The starting design was an antibody Fv directed at the catalytic subunit of molybdopterin synthase from Pseudomonadota, and it sat across a surface of helices and strands. All structures and binding outcomes described here were computed, not measured.

Target: MLTRIEVQEEDFSVAKEYELLSANSDSGAVVTFSGLVRNTPDGQLKGLELEHYPGMTEKALNAIVKEASQRWPLQGVTVIHRVGYLPVNEQIVFVGVASGHRQQAFDAASFIMDYLKTQAPFWKKEYTQSGEQWVEAKTSDQQAADQWRNSDTSSQE

Starting design: VH: QVQLQESGPGLVKPSETLSLTCTVSGGSISDHWRTWIRQPPGKGLEWIGYIFLFGYSDYNPSLKSRVTISVDTSKSQFSLKLSSVTAADTAVYYCATSKLLDSGPGIHMDVWGHGTTVTVSS VL: DIQMTQSPSSVSASVGDRVTITCRASQGINRALAWYQQKPGKAPKLLIYAASNLQSGVPSRFSGSGSGTDFTLTISSLQPEDFATYYCQQAGKLPFTFGQGTKVEIK

Structure prediction before any mutation:
Amino acid sequence: MLTRIEVQEEDFSVAKEYELLSANSDSGAVVTFSGLVRNTPDGQLKGLELEHYPGMTEKALNAIVKEASQRWPLQGVTVIHRVGYLPVNEQIVFVGVASGHRQQAFDAASFIMDYLKTQAPFWKKEYTQSGEQWVEAKTSDQQAADQWRNSDTSSQE
Amino acid sequence: QVQLQESGPGLVKPSETLSLTCTVSGGSISDHWRTWIRQPPGKGLEWIGYIFLFGYSDYNPSLKSRVTISVDTSKSQFSLKLSSVTAADTAVYYCATSKLLDSGPGIHMDVWGHGTTVTVSS
Amino acid sequence: DIQMTQSPSSVSASVGDRVTITCRASQGINRALAWYQQKPGKAPKLLIYAASNLQSGVPSRFSGSGSGTDFTLTISSLQPEDFATYYCQQAGKLPFTFGQGTKVEIK
């Protein structure tokens, strides 16, 4: 299985990552997700500062991808997460999944993103017109991750 | 709300394996870092290691060759095994949990067990 | 490994005193620093995380500051229940390491 897991400051090309994921002739589906720096509703956001926990963050991402590959028959997974200062509209994170069938690709991509957002050690500081502050995890993100742990009485963790 | 309690033998012979269990009550910590820390008599705290999501773990390099942390989700427990113990392993052993920080960098132990004293002696 | 050095090793103080404890990391850890209080025979209790964030249920007389390598825990008006040993812990890089402790004693 193709596996690419990168935590980096540099930007990346979705097109190039897609080409790598779609290269396997056994893949019938590729699902991609791109997370971007979204402006706040009041339009005051300048950008995000993203930090990670070197060593631990990479291990957490690897564990999440490994679990996804055990739950679904995947041909490729790419996770790229940026760190450092990212202005509004910059790419933050890319998750790409290649599999034989579309539902496997959708489920695995959703699984990876839901766990990444709540369990991988990343921290965001917002820079706005009025100041800066660290961003707390959202309740909806935690609820999404919890669903994967509690999907049924015989489910995997 | 979440509470932790250590259990296990208080006396272990040299060269044997120390085995401790942390029992979790009052909530789930499956999405928390599950950590072991120890404190030798009259001394400071030493981080042993953690186990996290999907069973991945990391250990203090000073103990890595002798330590295993594991989870039994059916019993709401996680455990510590430390092999080939010596008198230097005599300490109070704590289990602890931490959430990922909501408002800044770092991983800190916010819920602690009561501690259990382990003596290594012949 | 990142070494954490606390100062002072002990302090004798009276109720109502302002007490300041410092912690220095041997390498930069940004704000990934926690402070714990430990009373004899008890587990440590988290006071401050991410250098300056007060843990829920901790009295506002406790405060933390610093970034990089130099950090401070301050007790603005010492209370009888604050006589304990205080530890800093870096949480920025594995292995996690603790300072050697600062004992706050009644004088």
């Amino acid at each position: 299985m193709l596996t690419r897991i990168e935590v980096q400051e540099e930007d990346f090309s979705v097109a190039k990552e897609y080409e790598l994921l779609s290269a396997n002739s056994d893949s019938g589906a590729v699902v991609t997700f791109s997370g971007l720096v979204r402006n706040t509703p009041d339009g005051q956001l300048k950008g995000l500062e993203l930090e990670h926990y070197p060593g631990m963050t990479e291990k957490a991402l690897n564990a999440i991808v490994k679990e996804a590959s055990q739950r679904w028959p995947l041909q490729g997974v790419t996770v790229i997460h940026r760190v450092g200062y990212l202005p509004v509209n910059e790419q933050i994170v890319f998750v790409g999944v290649a599999s034989g069938h579309r539902q496997q690709a959708f489920d695995a991509a959703s699984f990876i993103m839901d766990y990444l957002k709540t369990q991988a050690p990343f921290w965001k500081k917002e820079y706005t017109q009025s100041g800066e502050q660290w961003v707390e995890a959202k309740t909806s993100d935690q609820q999404a991750a919890d669903q994967w742990r509690n999907s049924d009485t015989s489910s995997q963790e | 709300q979440v509470q932790l309690q250590e259990s296990g033998p208080g006396l272990v012979k040299p060269s044997e394996t120390l085995s401790l269990t942390c029992t979790v009550s009052g909530g789930s910590i499956s999405d928390h870092w599950r950590t072991w820390i120890r404190q030798p008599p009259g001394k400071g705290l030493e981080w042993i290691g953690y186990i996290f999501l999907f069973g991945y773990s990391d250990y203090n390099p000073s103990l890595k060759s002798r330590v295993t942390i594991s989870v039994d989700t059916s019993k709401s427990q996680f455990s510590l095994k430390l092999s080939s113990v010596t008198a230097a392993d005599t300490a109070v052993y704590y289990c602890a949990t931490s959430k990922l920080l909501d408002s800044g960098p770092g991983i800190h132990m916010d819920v602690w067990g009561h501690g259990t004293t382990v003596t290594v002696s012949s | 490994d990142i070494q954490m050095t606390q100062s002072p090793s002990s302090v004798s103080a009276s109720v109502g005193d302002r007490v300041t404890i410092t912690c220095r990391a041997s390498q930069g850890i940004n704000r990934a620093l926690a402070w714990y209080q430990q009373k004899p025979g008890k587990a440590p209790k988290l006071l401050i995380y991410a250098a300056s964030n007060l843990q829920s249920g901790v009295p506002s007389r406790f405060s933390g500051s610093g970034s990089g390598t130099d950090f401070t825990l301050t007790i603005s008006s010492l209370q009888p229940e604050d006589f304990a040993t205080y530890y800093c812990q870096q949480a920025g890089k594995l292995p996690f390491t603790f300072g050697q402790g600062t004992k706050v004693e009644i004088k």

Residues are numbered sequentially along each chain; H: and L: mark the binder's heavy and light chains, and unprefixed residues belong to the target. In CDR-H2, H:Leu53 and H:Phe54 rested against the helical patch around Ile64 and Tyr115. CDR-H3 ran alongside Trp123 and Trp134, while the CDR-L3 backbone hydrogen-bonded to Tyr53. Between these regions, H:Trp33, H:Tyr50 and H:Ile107 surrounded Met56.

The first variant combined H:L101R, H:D102G and L:A32R, and predicted affinity increased. In CDR-H3, H:Leu101 had offered a backbone hydrogen bond to Trp123; arginine reached the backbone of Leu116, Lys117, Ala120 and Phe122. Its hydrogen-bond donors plausibly suited the carbonyls exposed where a helix ends. Glycine removed an acid lying against Glu136, a possible source of repulsion. In CDR-L1, where alanine had made no lasting contact, L:Arg32 formed a salt bridge with Glu51 and bonded to the His52 backbone. The credit could not be divided, and all three edits entered the working design.

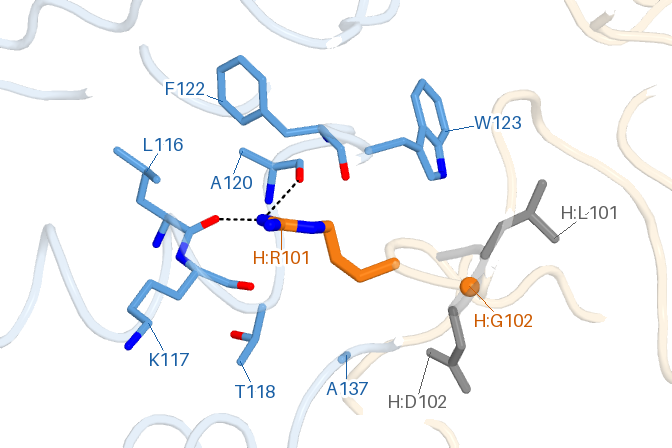
H:L101R and H:D102G near Leu116, Lys117, Ala120, Phe122 and Trp123, with old side chains gray, new ones orange and target residues blue. These views use one predicted model apiece and draw its polar contacts as dashes; the text goes by what most predictions agree on, which may be fewer bonds.

Together, H:D31T, L:R31H and L:N53W left predicted affinity essentially unchanged. In CDR-H1, threonine kept the aspartate's contact with Gln142 and added Thr118. Histidine exchanged a salt bridge to Glu51 for a hydrogen bond and removed a positive charge near Lys125. In CDR-L2, tryptophan spread over Glu132, Gln133 and Trp134, the last of which asparagine had only grazed. The added contact brought no net benefit, and the edits were dropped.

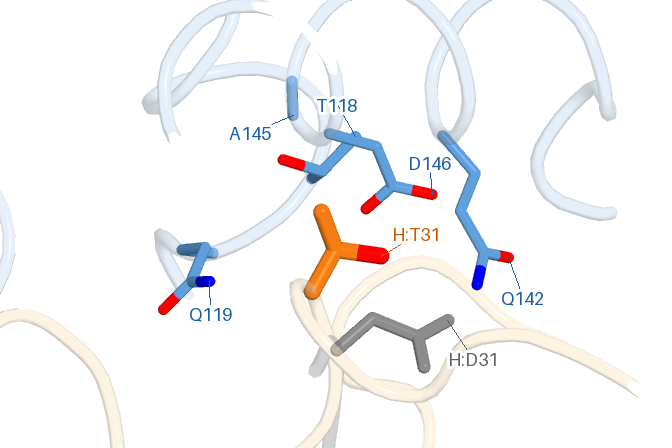
H:D31T beside Thr118, Gln119 and Gln142.

H:D31S alone had a neutral predicted effect. Serine hydrogen-bonded to Gln142, which aspartate had simply leaned against, suggesting that either small polar residue would serve. Aspartate stayed.

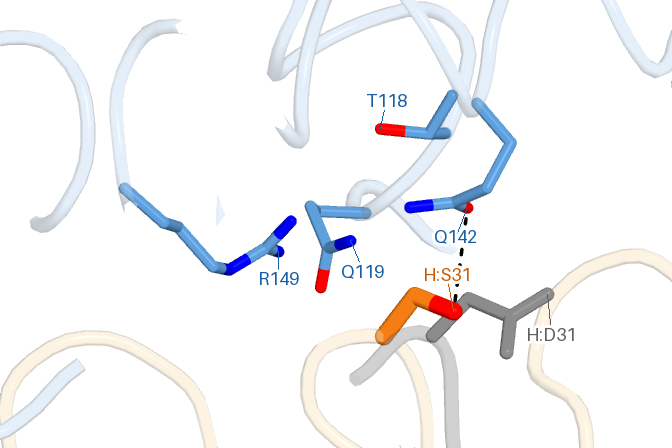
H:D31S beside Gln142 and Arg149.

Pairing H:F54L with H:P105V gave no appreciable predicted change, and neither was kept. Leucine retained Ile64, Glu67 and Tyr115 but lost the ring's reach to Ala63 and Phe111. Valine preserved the proline's contacts with Glu51 and Trp134, though not Trp123. Similarly hydrophobic replacements apparently sufficed in this combination.

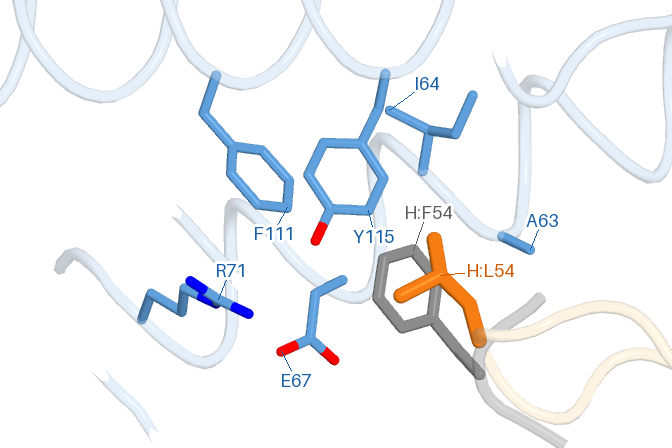
H:F54L among Ile64, Glu67, Phe111 and Tyr115.

H:S103G produced a predicted gain and was carried forward. Serine had lain against Glu136, whereas glycine only skimmed it and Trp134. Nearby, H:Leu100 gained contact with Pro121 and Trp123, although H:Arg101 lost its bonds to Leu116 and Lys117. Glycine may have let CDR-H3 settle differently against the target.

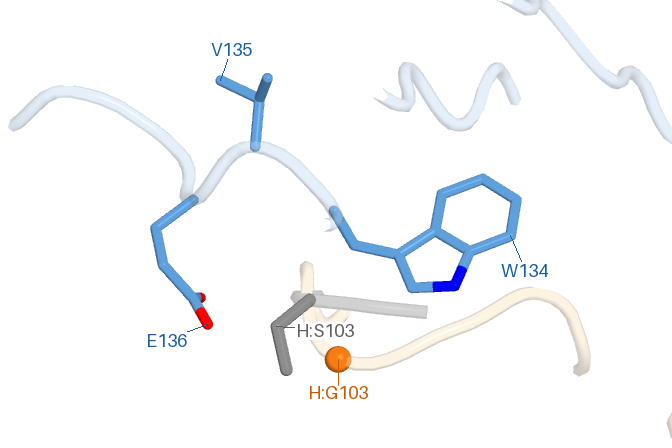
H:S103G beside Trp134, Val135 and Glu136.

The variant carrying H:F54L and L:G92N was expected to be a weaker binder and was discarded. Leucine again lost Phe111. In CDR-L3, asparagine made a backbone hydrogen bond to Tyr53, which glycine had hardly contacted in that model. Since H:F54L had been tolerated in another pairing, suspicion fell on L:G92N, although this variant did not isolate it.

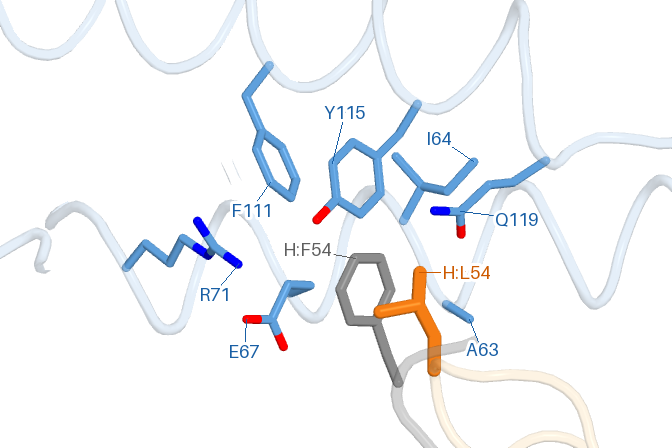
H:F54L among Ala63, Ile64, Glu67 and Tyr115.

With L:R31W, predicted affinity decreased. Arginine had merely brushed Trp134, while tryptophan lay against both Trp134 and Glu51. The contacts did not explain the loss, though a bulky ring may have been ill suited to this partly charged edge. Arginine remained.

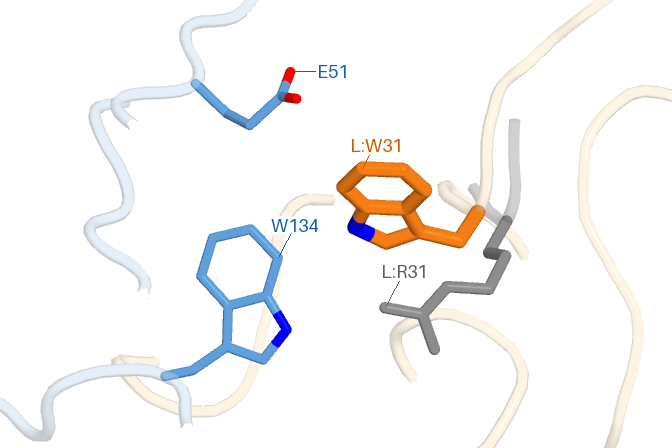
L:R31W beside Glu51 and Trp134.

H:I107P made little predicted difference and was set aside. Isoleucine had touched Tyr53, Met56 and Trp123; proline kept only Tyr53. New hydrogen bonds elsewhere, from H:Ser30 to Gln119 and H:Arg101 to Lys117, may have compensated.

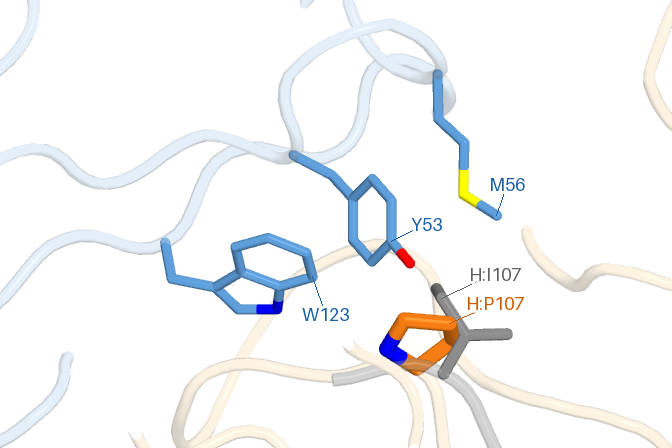
H:I107P beside Tyr53, Met56 and Trp123.

Predicted affinity also held level with H:G102Q. Like glycine, glutamine made only glancing contact with Glu136. H:Arg101 gained bonds to the backbone of Lys117, Ala120 and Phe122 while losing its bond to Trp123. The position evidently had room for a neutral side chain, but glycine was retained.

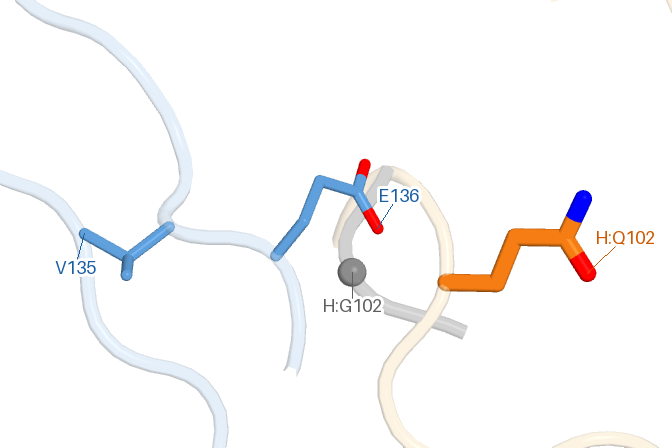
H:G102Q near Val135 and Glu136.

The predicted effect of H:Y56A was positive, and it joined the working design. This CDR-H2 tyrosine had covered Lys59, Ala60 and Ala63, whereas alanine touched only Lys59. H:Phe52 now reached Ala60, and L:Leu94 met Tyr53. Removing the ring may have allowed the surrounding residues a better fit against the helix.

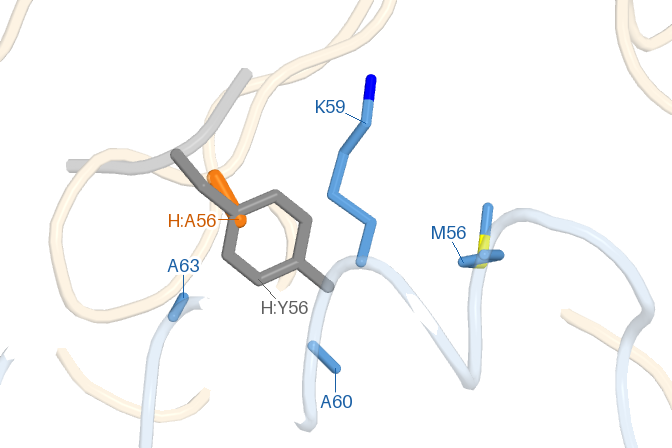
H:Y56A facing Lys59, Ala60 and Ala63.

H:D31Y brought neither a predicted gain nor a loss and was not adopted. Aspartate, by then paired with Arg149 in a salt bridge, gave way to a ring that lay against Tyr115 and Gln119 and hydrogen-bonded to Asp146. The two arrangements appeared roughly equivalent.

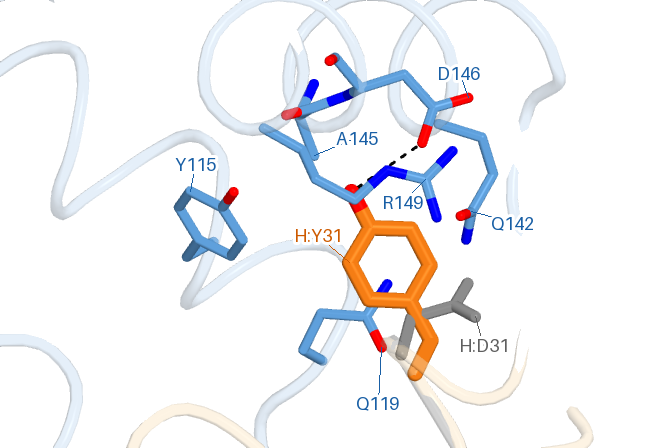
H:D31Y among Tyr115, Gln119, Asp146 and Arg149.

L:R31K left predicted binding about the same, so arginine stayed. It had placed a positive charge near Lys125, while lysine made no persistent target contact. Any repulsion relieved was apparently minor.

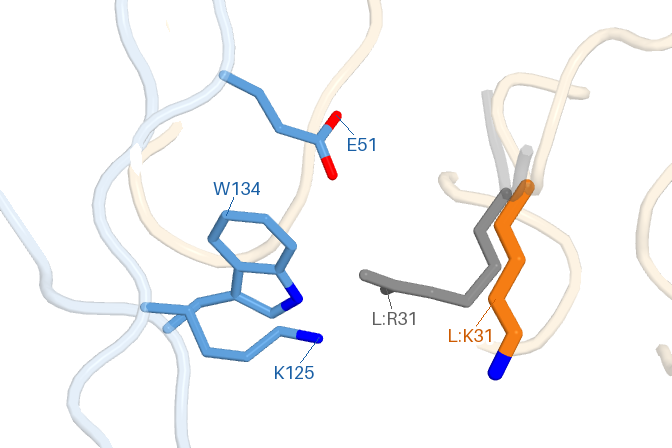
L:R31K near Glu51, Lys125 and Trp134.

L:G92L led to a predicted loss and was rejected. Like asparagine earlier, leucine made a backbone hydrogen bond to Tyr53 where glycine had made only faint contact. Meanwhile, H:Leu100 and H:Arg101 lost contacts with Trp123. Both replacements accompanied losses, suggesting that CDR-L3 benefited from glycine's small size or conformational freedom here.

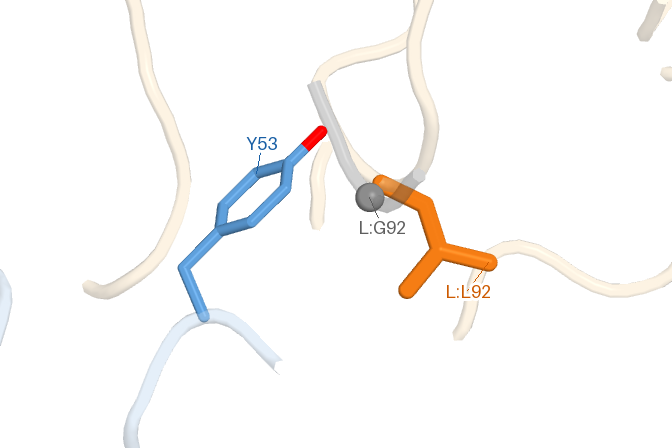
L:G92L beside Tyr53.

Combining H:D31N and L:R31S had no clear predicted effect. Asparagine traded the Arg149 salt bridge for contact with Gln119, and serine removed the charge near Lys125 without engaging the target. Neither original charge seemed essential, and the working design was unchanged.

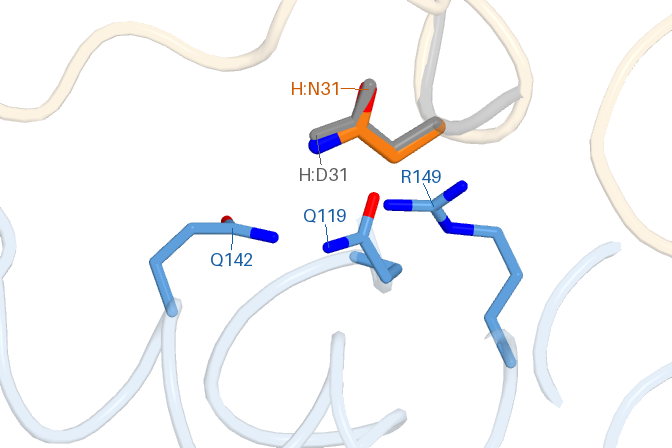
H:D31N near Gln119, Gln142 and Arg149.

With H:F52L and L:A91S, predicted affinity rose, and both edits were kept. In CDR-H2, phenylalanine had pressed against Ala60 and Gln119, which leucine only grazed. In CDR-L3, serine made a backbone hydrogen bond to Tyr53, restoring one that alanine had made in the starting design. CDR-H1 also gained hydrogen bonds, from H:Ser28 to Arg149 and from H:Ser30 to Gln119 and Asp146. An overall reseating was plausible, but neither edit could be credited alone.

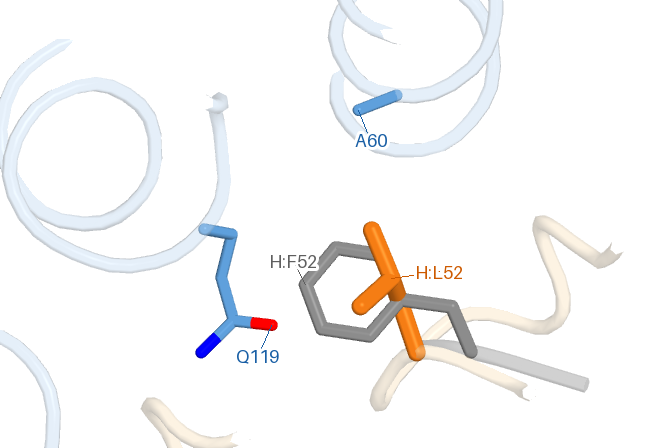
H:F52L between Ala60 and Gln119.

The predicted effect of H:L52V with H:R101Y was negative, and both were discarded. Valine, like leucine, scarcely met the target. Tyrosine rested against Thr118 and Ala137 but gave up the arginine's hydrogen bonds to the backbone of Leu116, Lys117 and Ala120. That lost network was the likelier cause, although the edits were not separated.

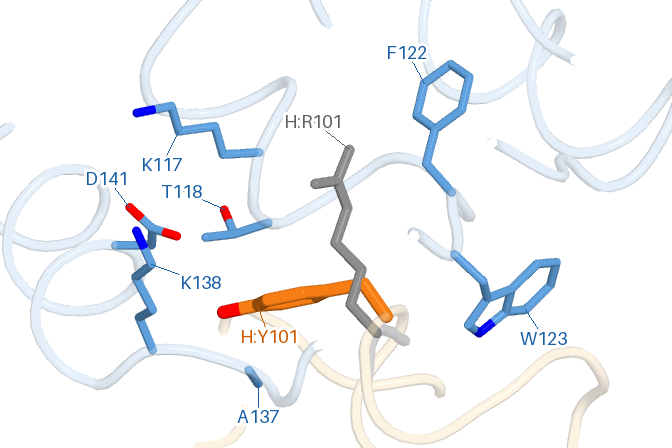
H:R101Y among Lys117, Thr118, Phe122 and Ala137.

The best design carried H:F52L, H:Y56A, H:L101R, H:D102G, H:S103G, L:A32R and L:A91S. It was expected to be a far stronger binder than the starting design, and its interface was modelled with confidence.

Final design: VH: QVQLQESGPGLVKPSETLSLTCTVSGGSISDHWRTWIRQPPGKGLEWIGYILLFGASDYNPSLKSRVTISVDTSKSQFSLKLSSVTAADTAVYYCATSKLRGGGPGIHMDVWGHGTTVTVSS VL: DIQMTQSPSSVSASVGDRVTITCRASQGINRRLAWYQQKPGKAPKLLIYAASNLQSGVPSRFSGSGSGTDFTLTISSLQPEDFATYYCQQSGKLPFTFGQGTKVEIK

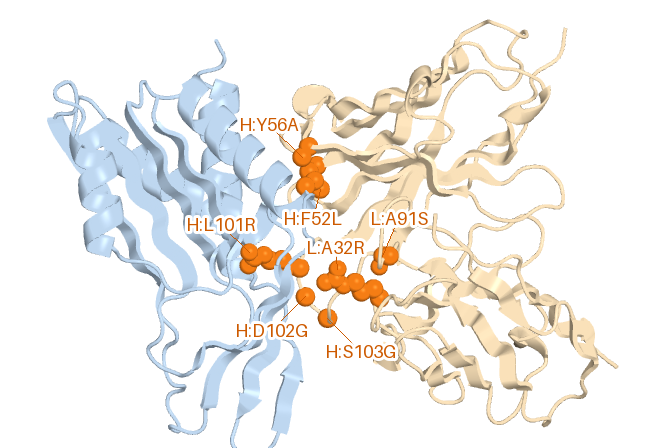
The final complex, with the target pale blue, the binder pale orange and side chains that differ from the start as orange spheres.

For this target, the predictions favored a hydrophobic core flanked by well-placed polar groups. H:Leu53 and H:Phe54 covered the Ile64 and Tyr115 patch, H:Trp33 and H:Tyr50 held Met56, and H:Pro105 met Trp123 and Trp134. Arginine appeared well suited to H:101, facing the backbone from Leu116 to Ala120, and to L:32, facing Glu51, though neither was tested alone. The CDR-L3 backbone anchored Tyr53, and CDR-H1 serines engaged Asp146 and Arg149.

Elsewhere the predictions favored less bulk: glycine at H:103 and L:92, alanine at H:56, and leucine at H:52 when paired with serine at L:91. An uncharged residue seemed suitable at H:102 near Glu136, while H:31 accepted varied side chains without benefit. The changes to avoid were tryptophan at L:31, larger residues at L:92 and, probably, giving up the arginine at H:101.